Scientist: The target is an archaeal PepSY domain-containing protein: MDYEIKFLERDAVEKVEGDEKAKSLIDKNGLVLASAFAMITPDSSVIDRWNVNYFNAETSELTNFLVKGDDVTHIETSKRIHDTEIKPIDMSKITIPVTKILSSAMERSELEFPHETNKIFITLHHNNEYKNECWTITLFSTNLFLYKIKIDAITGKIVSSEMKHLLK

The starting binder is a nanobody, with both chains numbered sequentially: QVQLQESGGGLVQPGGSLRLSCAASGSVFLINATGWYRQVPGKERELVATIELFDPPKFADSARGRFTISRGNAKNTVYLQMNNLKPEDTAVYYCWSESFPFPGGQTWGQGTQVTVSS

This is the structural model for those sequences.
């Protein structure tokens, strides 16, 4: 599956925090960076946009921004019921670009995932099991298999991988 | 983005069974997790059962062994099979989902009443 990355996760976070309206909302409510998400689909092989999520631990509200080019759009804020703790991402600890992360994931998938990939989910978040910032790369196949690979965002090391059939 | 519609609630006698259904529409490819919560008036919503893309189903202690959760093939539907129902299972049952990898947006159905009474 061919893809192009025009836009890094850290650039998306910088654009949100540099946008006057978004920064005001973040600062006013004491929001913390919770995740960044992008996807590759058959209709879009270019990562040119990111969903960046911020969390209010006092209200349990999640605020989603869509970043595309220079445009920052507040998509929604909604209250969540959640049974796991959401911890902030510290972007200053992350020096490995998503390009290397995705390359490592795709290389491992060639060994372990014998299915034709048609969608890729790319998520940066704090993983409570591994207790640090983690990339979760999820591959979806045309025949409904999933391959999930978790990569430590600080070291770049693959920490787990697994495959299952989506409907079983 | 995701819309959820519950069905299957109703009145049942103790020891009886009900099957709740939750039909999802919209951007269902983004569902990371889905499940059932319930609420007794005056109390907070509590977990009943969840199903995630990669993890085994999780159940509240009160539901374990009596309830099962499953996905429908290609229907974007989640089922909660409730067996050996007890009066304390009386509640409004809500379907919920989390739209994409953690943390993501949550969506709730409007709820369906389950009443267990003789």
């Amino acid at each position: 599956m061919d893809y192009e990355i025009k836009f890094l996760e850290r650039d998306a976070v910088e654009k949100v925090e540099g946008d006057e309206k978004a920064k005001s909302l973040i600062d006013k409510n004491g929001l913390v960076l919770a995740s960044a998400f992008a996807m590759i689909t058959p209709d879009s092989s270019v990562i040119d946009r990111w969903n960046v999520n911020y969390f209010n631990a006092e209200t349990s509200e999640l605020t989603n921004f869509l970043v595309k080019g220079d445009d920052v759009t507040h998509i929604e804020t909604s209250k969540r019921i959640h049974d796991t703790e959401i911890k902030p991402i510290d972007m200053s600890k992350i020096t490995i670009p998503v390009t290397k992360i995705l390359s490592s994931a795709m290389e491992r998938s060639e060994l372990e995932f014998p299915h034709e990939t048609n969608k890729i989910f790319i998520t940066l978040h704090h993983n409570n099991e591994y207790k640090n910032e983690c990339w979760t790369i999820t591959l979806f196949s045309t025949n409904l298999f999933l391959y999930k690979i978790k990569i430590d965002a600080i070291t770049g090391k693959i920490v787990s991988s697994e495959m299952k059939h989506l409907l079983k | 983005q995701v819309q959820l519609q519950e069905s299957g609630g109703g009145l049942v006698q103790p020891g009886g069974s009900l099957r709740l259904s939750c039909a999802a529409s919209g951007s269902v490819f983004l569902i990371n997790a889905t499940g059932w919560y319930r609420q007794v008036p005056g109390k907070e919503r509590e977990l009943v059962a969840t199903i995630e893309l990669f993890d085994p189903p999780k159940f509240a202690d009160s539901a374990r062994g009596r309830f099962t959760i499953s996905r429908g093939n290609a229907k974007n539907t989640v089922y909660l099979q409730m067996n050996n129902l007890k009066p304390e299972d009386t509640a409004v049952y809500y379907c919920w989902s989390e739209s994409f990898p953690f943390p993501g947006g949550q969506t709730w159905g409007q709820g369906t009443q389950v009443t267990v009474s003789s």

How does it sit?

Colleague: All structures and effects here come from computation, with no experimental measurement. The binder's CDR3 lies across target F37, F121 and I86, while its E98, G104 and Q106 engage target R80. CDR1 meets target K119 and F121, CDR2 covers the area around target L146 and K164, and framework Y37, R45 and W108 gather around target I81. This design is our first reference.

Scientist: What does Q106L do in CDR3?

Colleague: It is predicted to be harmful. The glutamine rests against target R80 and hydrogen-bonds to the backbone of target I81. Leucine's side chain cannot make that bond and may suit this polar spot poorly, though the variant has no reliable pose to inspect.

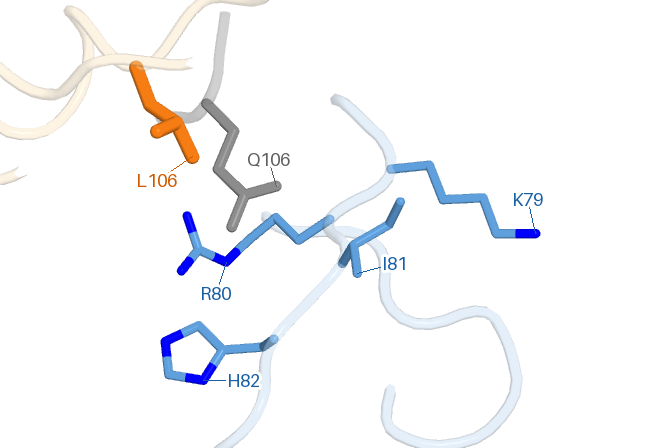
Q106L overlaid on the earlier pose near target R80 and I81, with the old side chain gray, the new one orange and target residues blue. These views use one predicted model apiece and draw its polar contacts as dashes; the description keeps to bonds found in a majority of the models.

Scientist: And E98Q, in the same loop?

Colleague: The prediction is that it's harmful. Binder E98 forms a salt bridge with target R80, and glutamine keeps the shape without the charge. That loss may matter in this arrangement, but the variant's placement is uncertain.

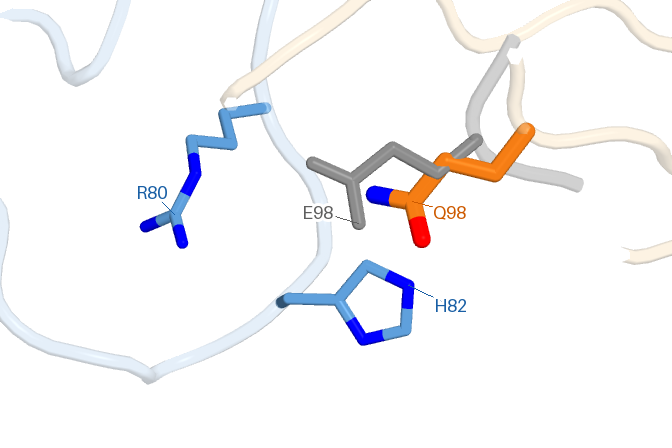
E98Q beside target R80 and H82.

Scientist: How about A33K+F54W+G105A?

Colleague: Together they are predicted to be helpful, and this variant becomes the reference. Binder W54 keeps phenylalanine's contacts with target L146, K148, E162 and K164, though not T138. Its broader ring may cover the hydrocarbon stems of those charged residues better. Binder position 33 has no consistent partner either way, and 105 only grazes the target. Elsewhere, binder F100 leaves target F37, and binder P103 loses its backbone bond to target N53. No single swap can take the credit.

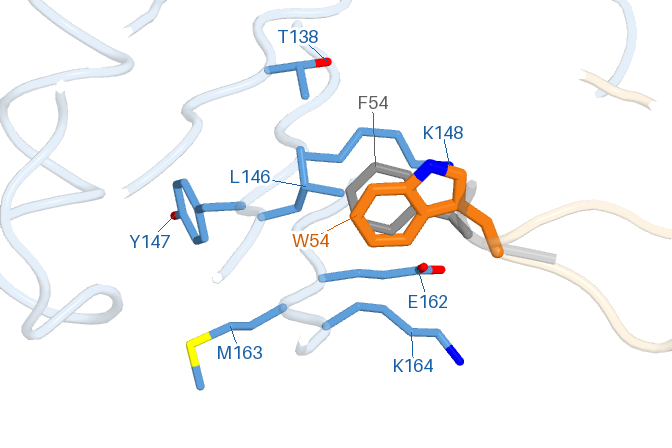
F54W among target L146, K148, E162 and K164.

Scientist: What happens with G104E?

Colleague: That is predicted to be very harmful, and no dependable pose emerges. The glycine hydrogen-bonds to target R80 through its backbone. Glutamate might seem a natural partner for arginine, but the loop may need glycine's small size or flexibility here.

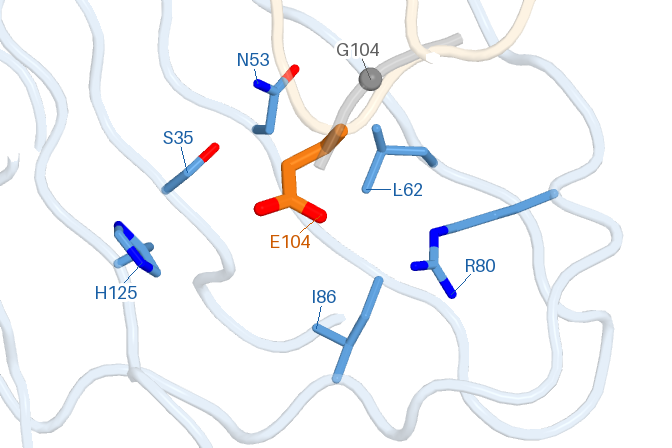
G104E near target L62, R80 and I86.

Scientist: What about F100Y?

Colleague: This swap is predicted to be helpful, so it joins the reference. The ring stays against target F121, while the tyrosine also reaches target T138 and hydrogen-bonds to it. Binder P101 gains contact with target F121 too. The hydroxyl seems to add a polar partner without sacrificing aromatic packing.

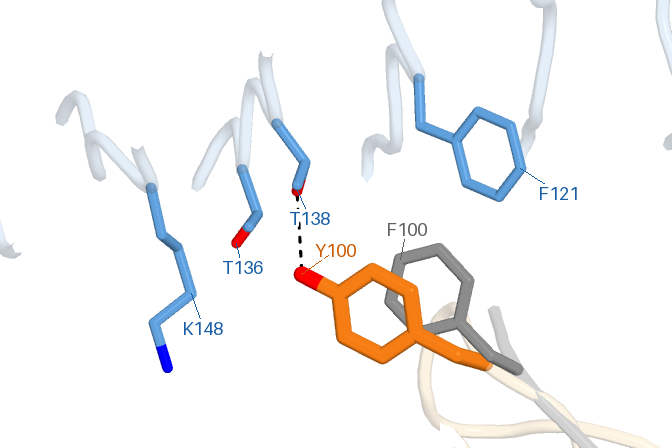
F100Y with target F121 and T138.

Scientist: How does E98D fare?

Colleague: It is predicted to be strongly harmful. Aspartate keeps the charge but is one carbon shorter, so it may not reach target R80 as glutamate does. Alongside E98Q, this suggests that both length and charge matter in this version of the loop, although neither variant has a trustworthy pose.

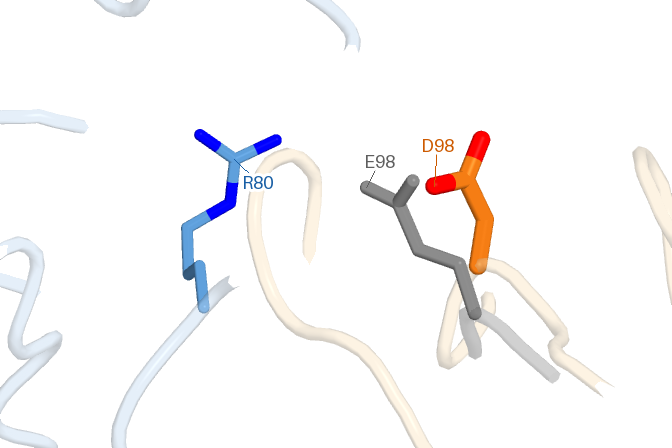
E98D next to target R80.

Scientist: In CDR1, what comes of I31Y?

Colleague: A harmful effect is predicted. Isoleucine touches target F140 and L146. Tyrosine keeps F140, gives up L146, reaches target F121 and hydrogen-bonds to target K119. Its neighbours adjust: binder L53 trades packing against target K164 for a backbone bond to it and contact with target L146, while binder Y100 trades packing against target T138 for F37. Binder P101 leaves target F121. The larger ring may disturb more than its new bond repays.

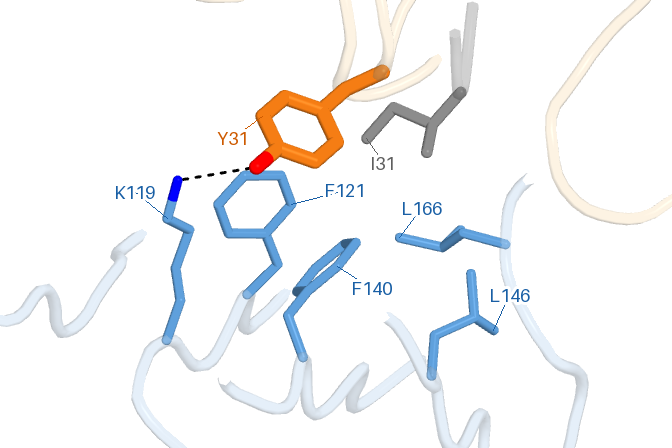
I31Y among target K119, F121, F140 and L146.

Scientist: And P101L+P103D+G104S?

Colleague: The combination is predicted to be very harmful. In the reference, binder P101 lies against target F37, F121 and T123, binder P103 against target S35 and I86, and binder G104 bonds to target R80. The variant cannot be placed with confidence. Replacing both prolines and a glycine could reshape the loop, but the effects can't be separated.

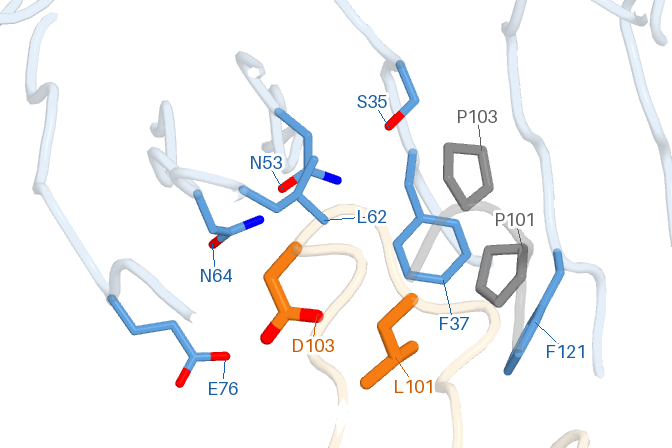
P103D and P101L overlaid on the earlier pose near target S35, F37 and F121.

Scientist: What does W54Y do in CDR2?

Colleague: It is predicted to be markedly harmful, leaving the pose unresolved. Tryptophan spans target L146, K148, E162 and K164. Tyrosine offers less surface, but phenylalanine sits there in the starting design, so size may not be the whole story. The hydroxyl could also fit poorly.

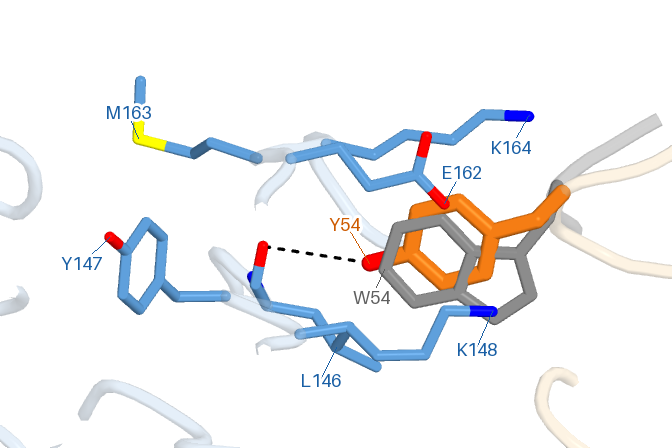
W54Y beside target L146, K148, E162 and K164.

Scientist: What about V28I+W54G+G104D?

Colleague: These are predicted to be highly harmful together. The binder shifts, and G54 merely brushes target K164, abandoning the patch that tryptophan covers. Binder D104 touches target L62 and I86 instead of bonding to R80, and binder 28 loses its faint contact with target K119. Binder Y100 also loses its bond to target T138. New contacts, such as binder F29 with target K119, apparently don't compensate.

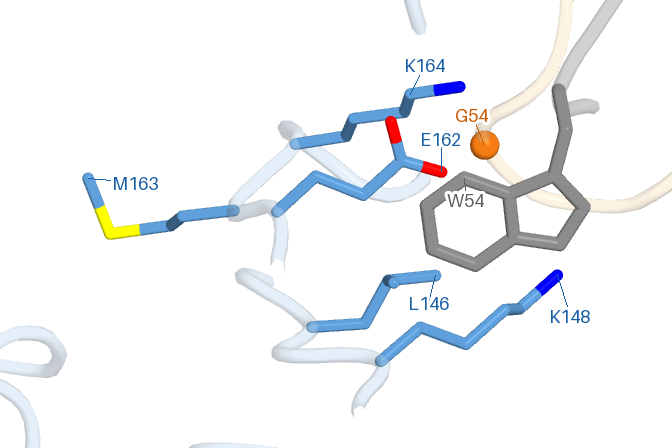
W54G near target L146, K148 and K164.

Scientist: How does P101R turn out?

Colleague: It is predicted to be helpful and carries forward into the reference. Arginine keeps proline's contact with target F37, exchanges target F121 and T123 for N51, and forms a backbone hydrogen bond with target N53. Its long stem and polar tip plausibly suit this mixed aromatic and polar surface. Binder P103 leaves target I86, and the salt bridge from binder E98 to target R80 disappears, so that bridge isn't essential in every arrangement.

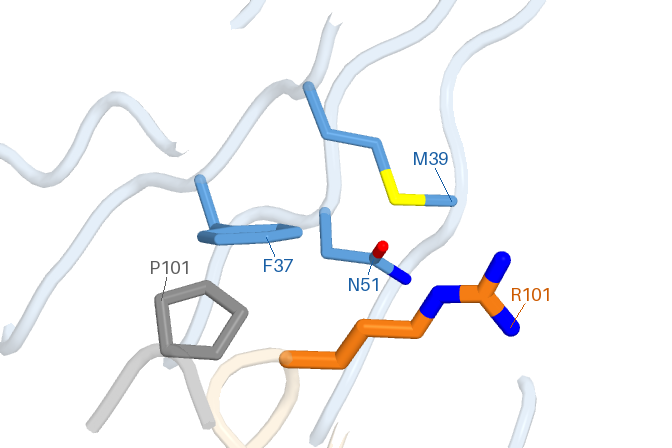
P101R near target F37, M39 and N51, with the old binder overlaid on the new pose.

Scientist: And F102L, next door?

Colleague: The predicted effect is severely harmful. In the current reference, binder F102 lies across target N53, L62, T63, N64, E76 and S78. Leucine retains only N53 and N64. Hydrophobicity alone seems insufficient, and a broad, flat ring is probably needed to cover these strands.

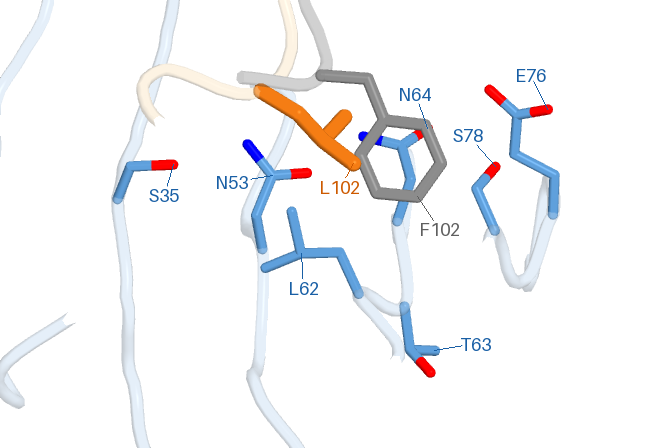
F102L against target N53, L62, N64 and E76.

Scientist: What happens with L30M+F102K+P103Y?

Colleague: That set is predicted to be harmful, and the binder moves. Its residue 30 leaves target F37, M39 and F121 for L166 and L167. Binder K102 forsakes the phenylalanine's patch for target T123 and H125. Binder Y103 does gain over the lightly touching proline, meeting target A34, S35 and I86 and bonding to R80 through its backbone. Salt bridges also form from binder K33 to target D83 and binder E98 to target R80, yet these gains seem not to replace the lost packing.

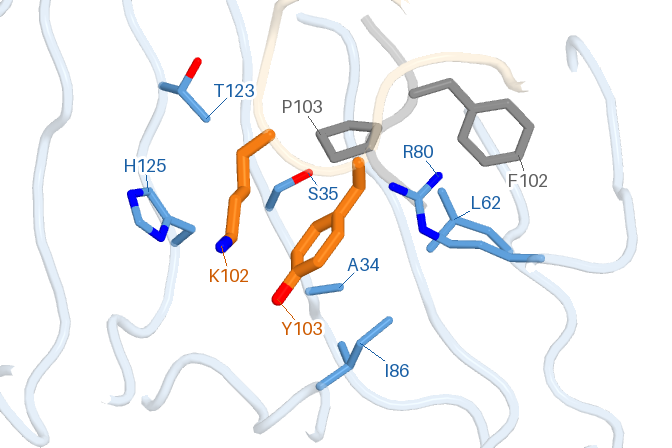
P103Y and F102K near target S35, R80, I86 and H125.

Scientist: How about R101V+F102K+G104I?

Colleague: It is predicted to be very harmful. Binder V101 touches target F121 but loses arginine's contacts with target F37, N51 and N53, and binder K102 finds no lasting partner. Binder I104 gains packing against target L62 and I86 and a backbone bond to R80, and binder E98 regains its salt bridge. The losses at 101 and 102 probably dominate.

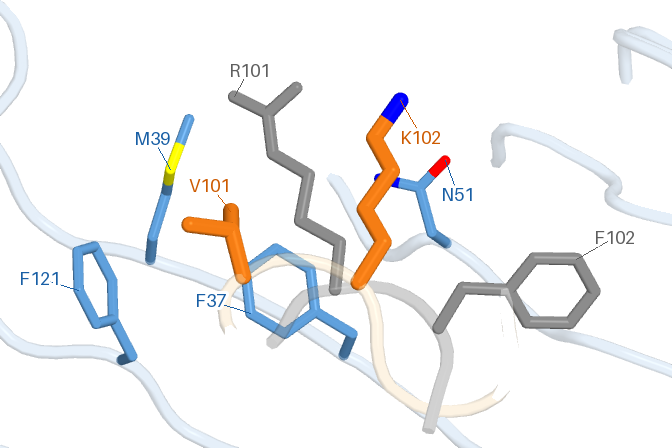
R101V and F102K near target F37, N51 and F121, with the old binder overlaid on the new pose.

Scientist: And L53I+Q106G?

Colleague: The pair is predicted to be helpful, giving a new reference. Binder I53 keeps leucine's contact with target L146 and its backbone bond to K164, and adds target L166. Binder Q106 by now only skims target S78, R80 and I81, so glycine gives up little. Binder W96 gains contact with target I81, and binder G104 forms a backbone-to-backbone bond with it. Removing the glutamine side chain may let the loop settle closer, but either swap could be responsible.

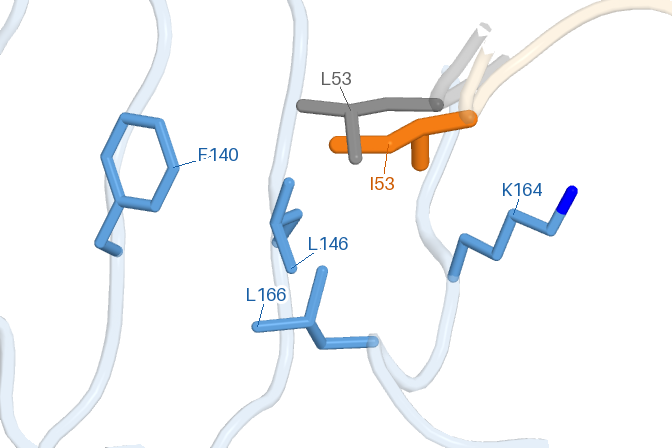
L53I among target L146, K164 and L166.

Scientist: Which design is best overall?

Colleague: The one carrying A33K+L53I+F54W+F100Y+P101R+G105A+Q106G, which is predicted to be far better than the start, with a confidently modelled interface: QVQLQESGGGLVQPGGSLRLSCAASGSVFLINKTGWYRQVPGKERELVATIEIWDPPKFADSARGRFTISRGNAKNTVYLQMNNLKPEDTAVYYCWSESYRFPGAGTWGQGTQVTVSS

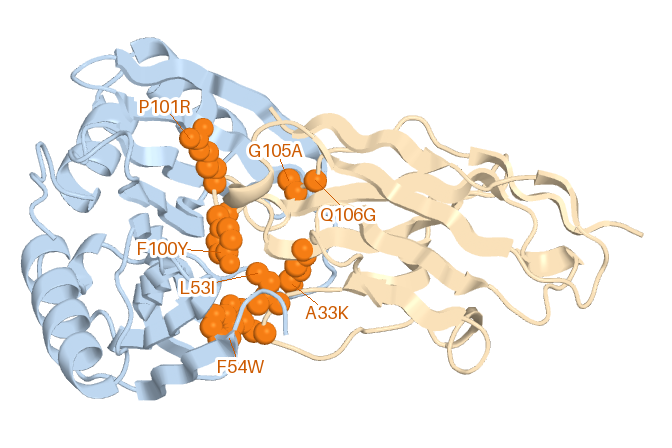
The final complex, with the target pale blue, the binder pale orange and the changed side chains as orange spheres.

Scientist: So what does this target want from a binder?

Colleague: The predictions favor broad coverage of its strands. That means tryptophan at binder 54 over target L146, K148, E162 and K164, with a branched hydrophobic residue at 53 beside it. Binder F29, L30 and Y100 share the patch around target F121, although the tyrosine's bond to target T138 doesn't persist in the final model. Arginine suits binder 101, between target F37 and N51, and phenylalanine suits 102, over target N53, L62 and N64. Target I81 is held by binder Y37, W96 and W108 and the backbone of G104.

The predictions argue against shrinking the rings at binder 54 or 102, putting tyrosine at 31 or leucine at 106, and replacing G104. Glutamate is the safest choice seen at 98, even though its salt bridge is gone. Above all, avoid trading broad packing for a new hydrogen bond or salt bridge.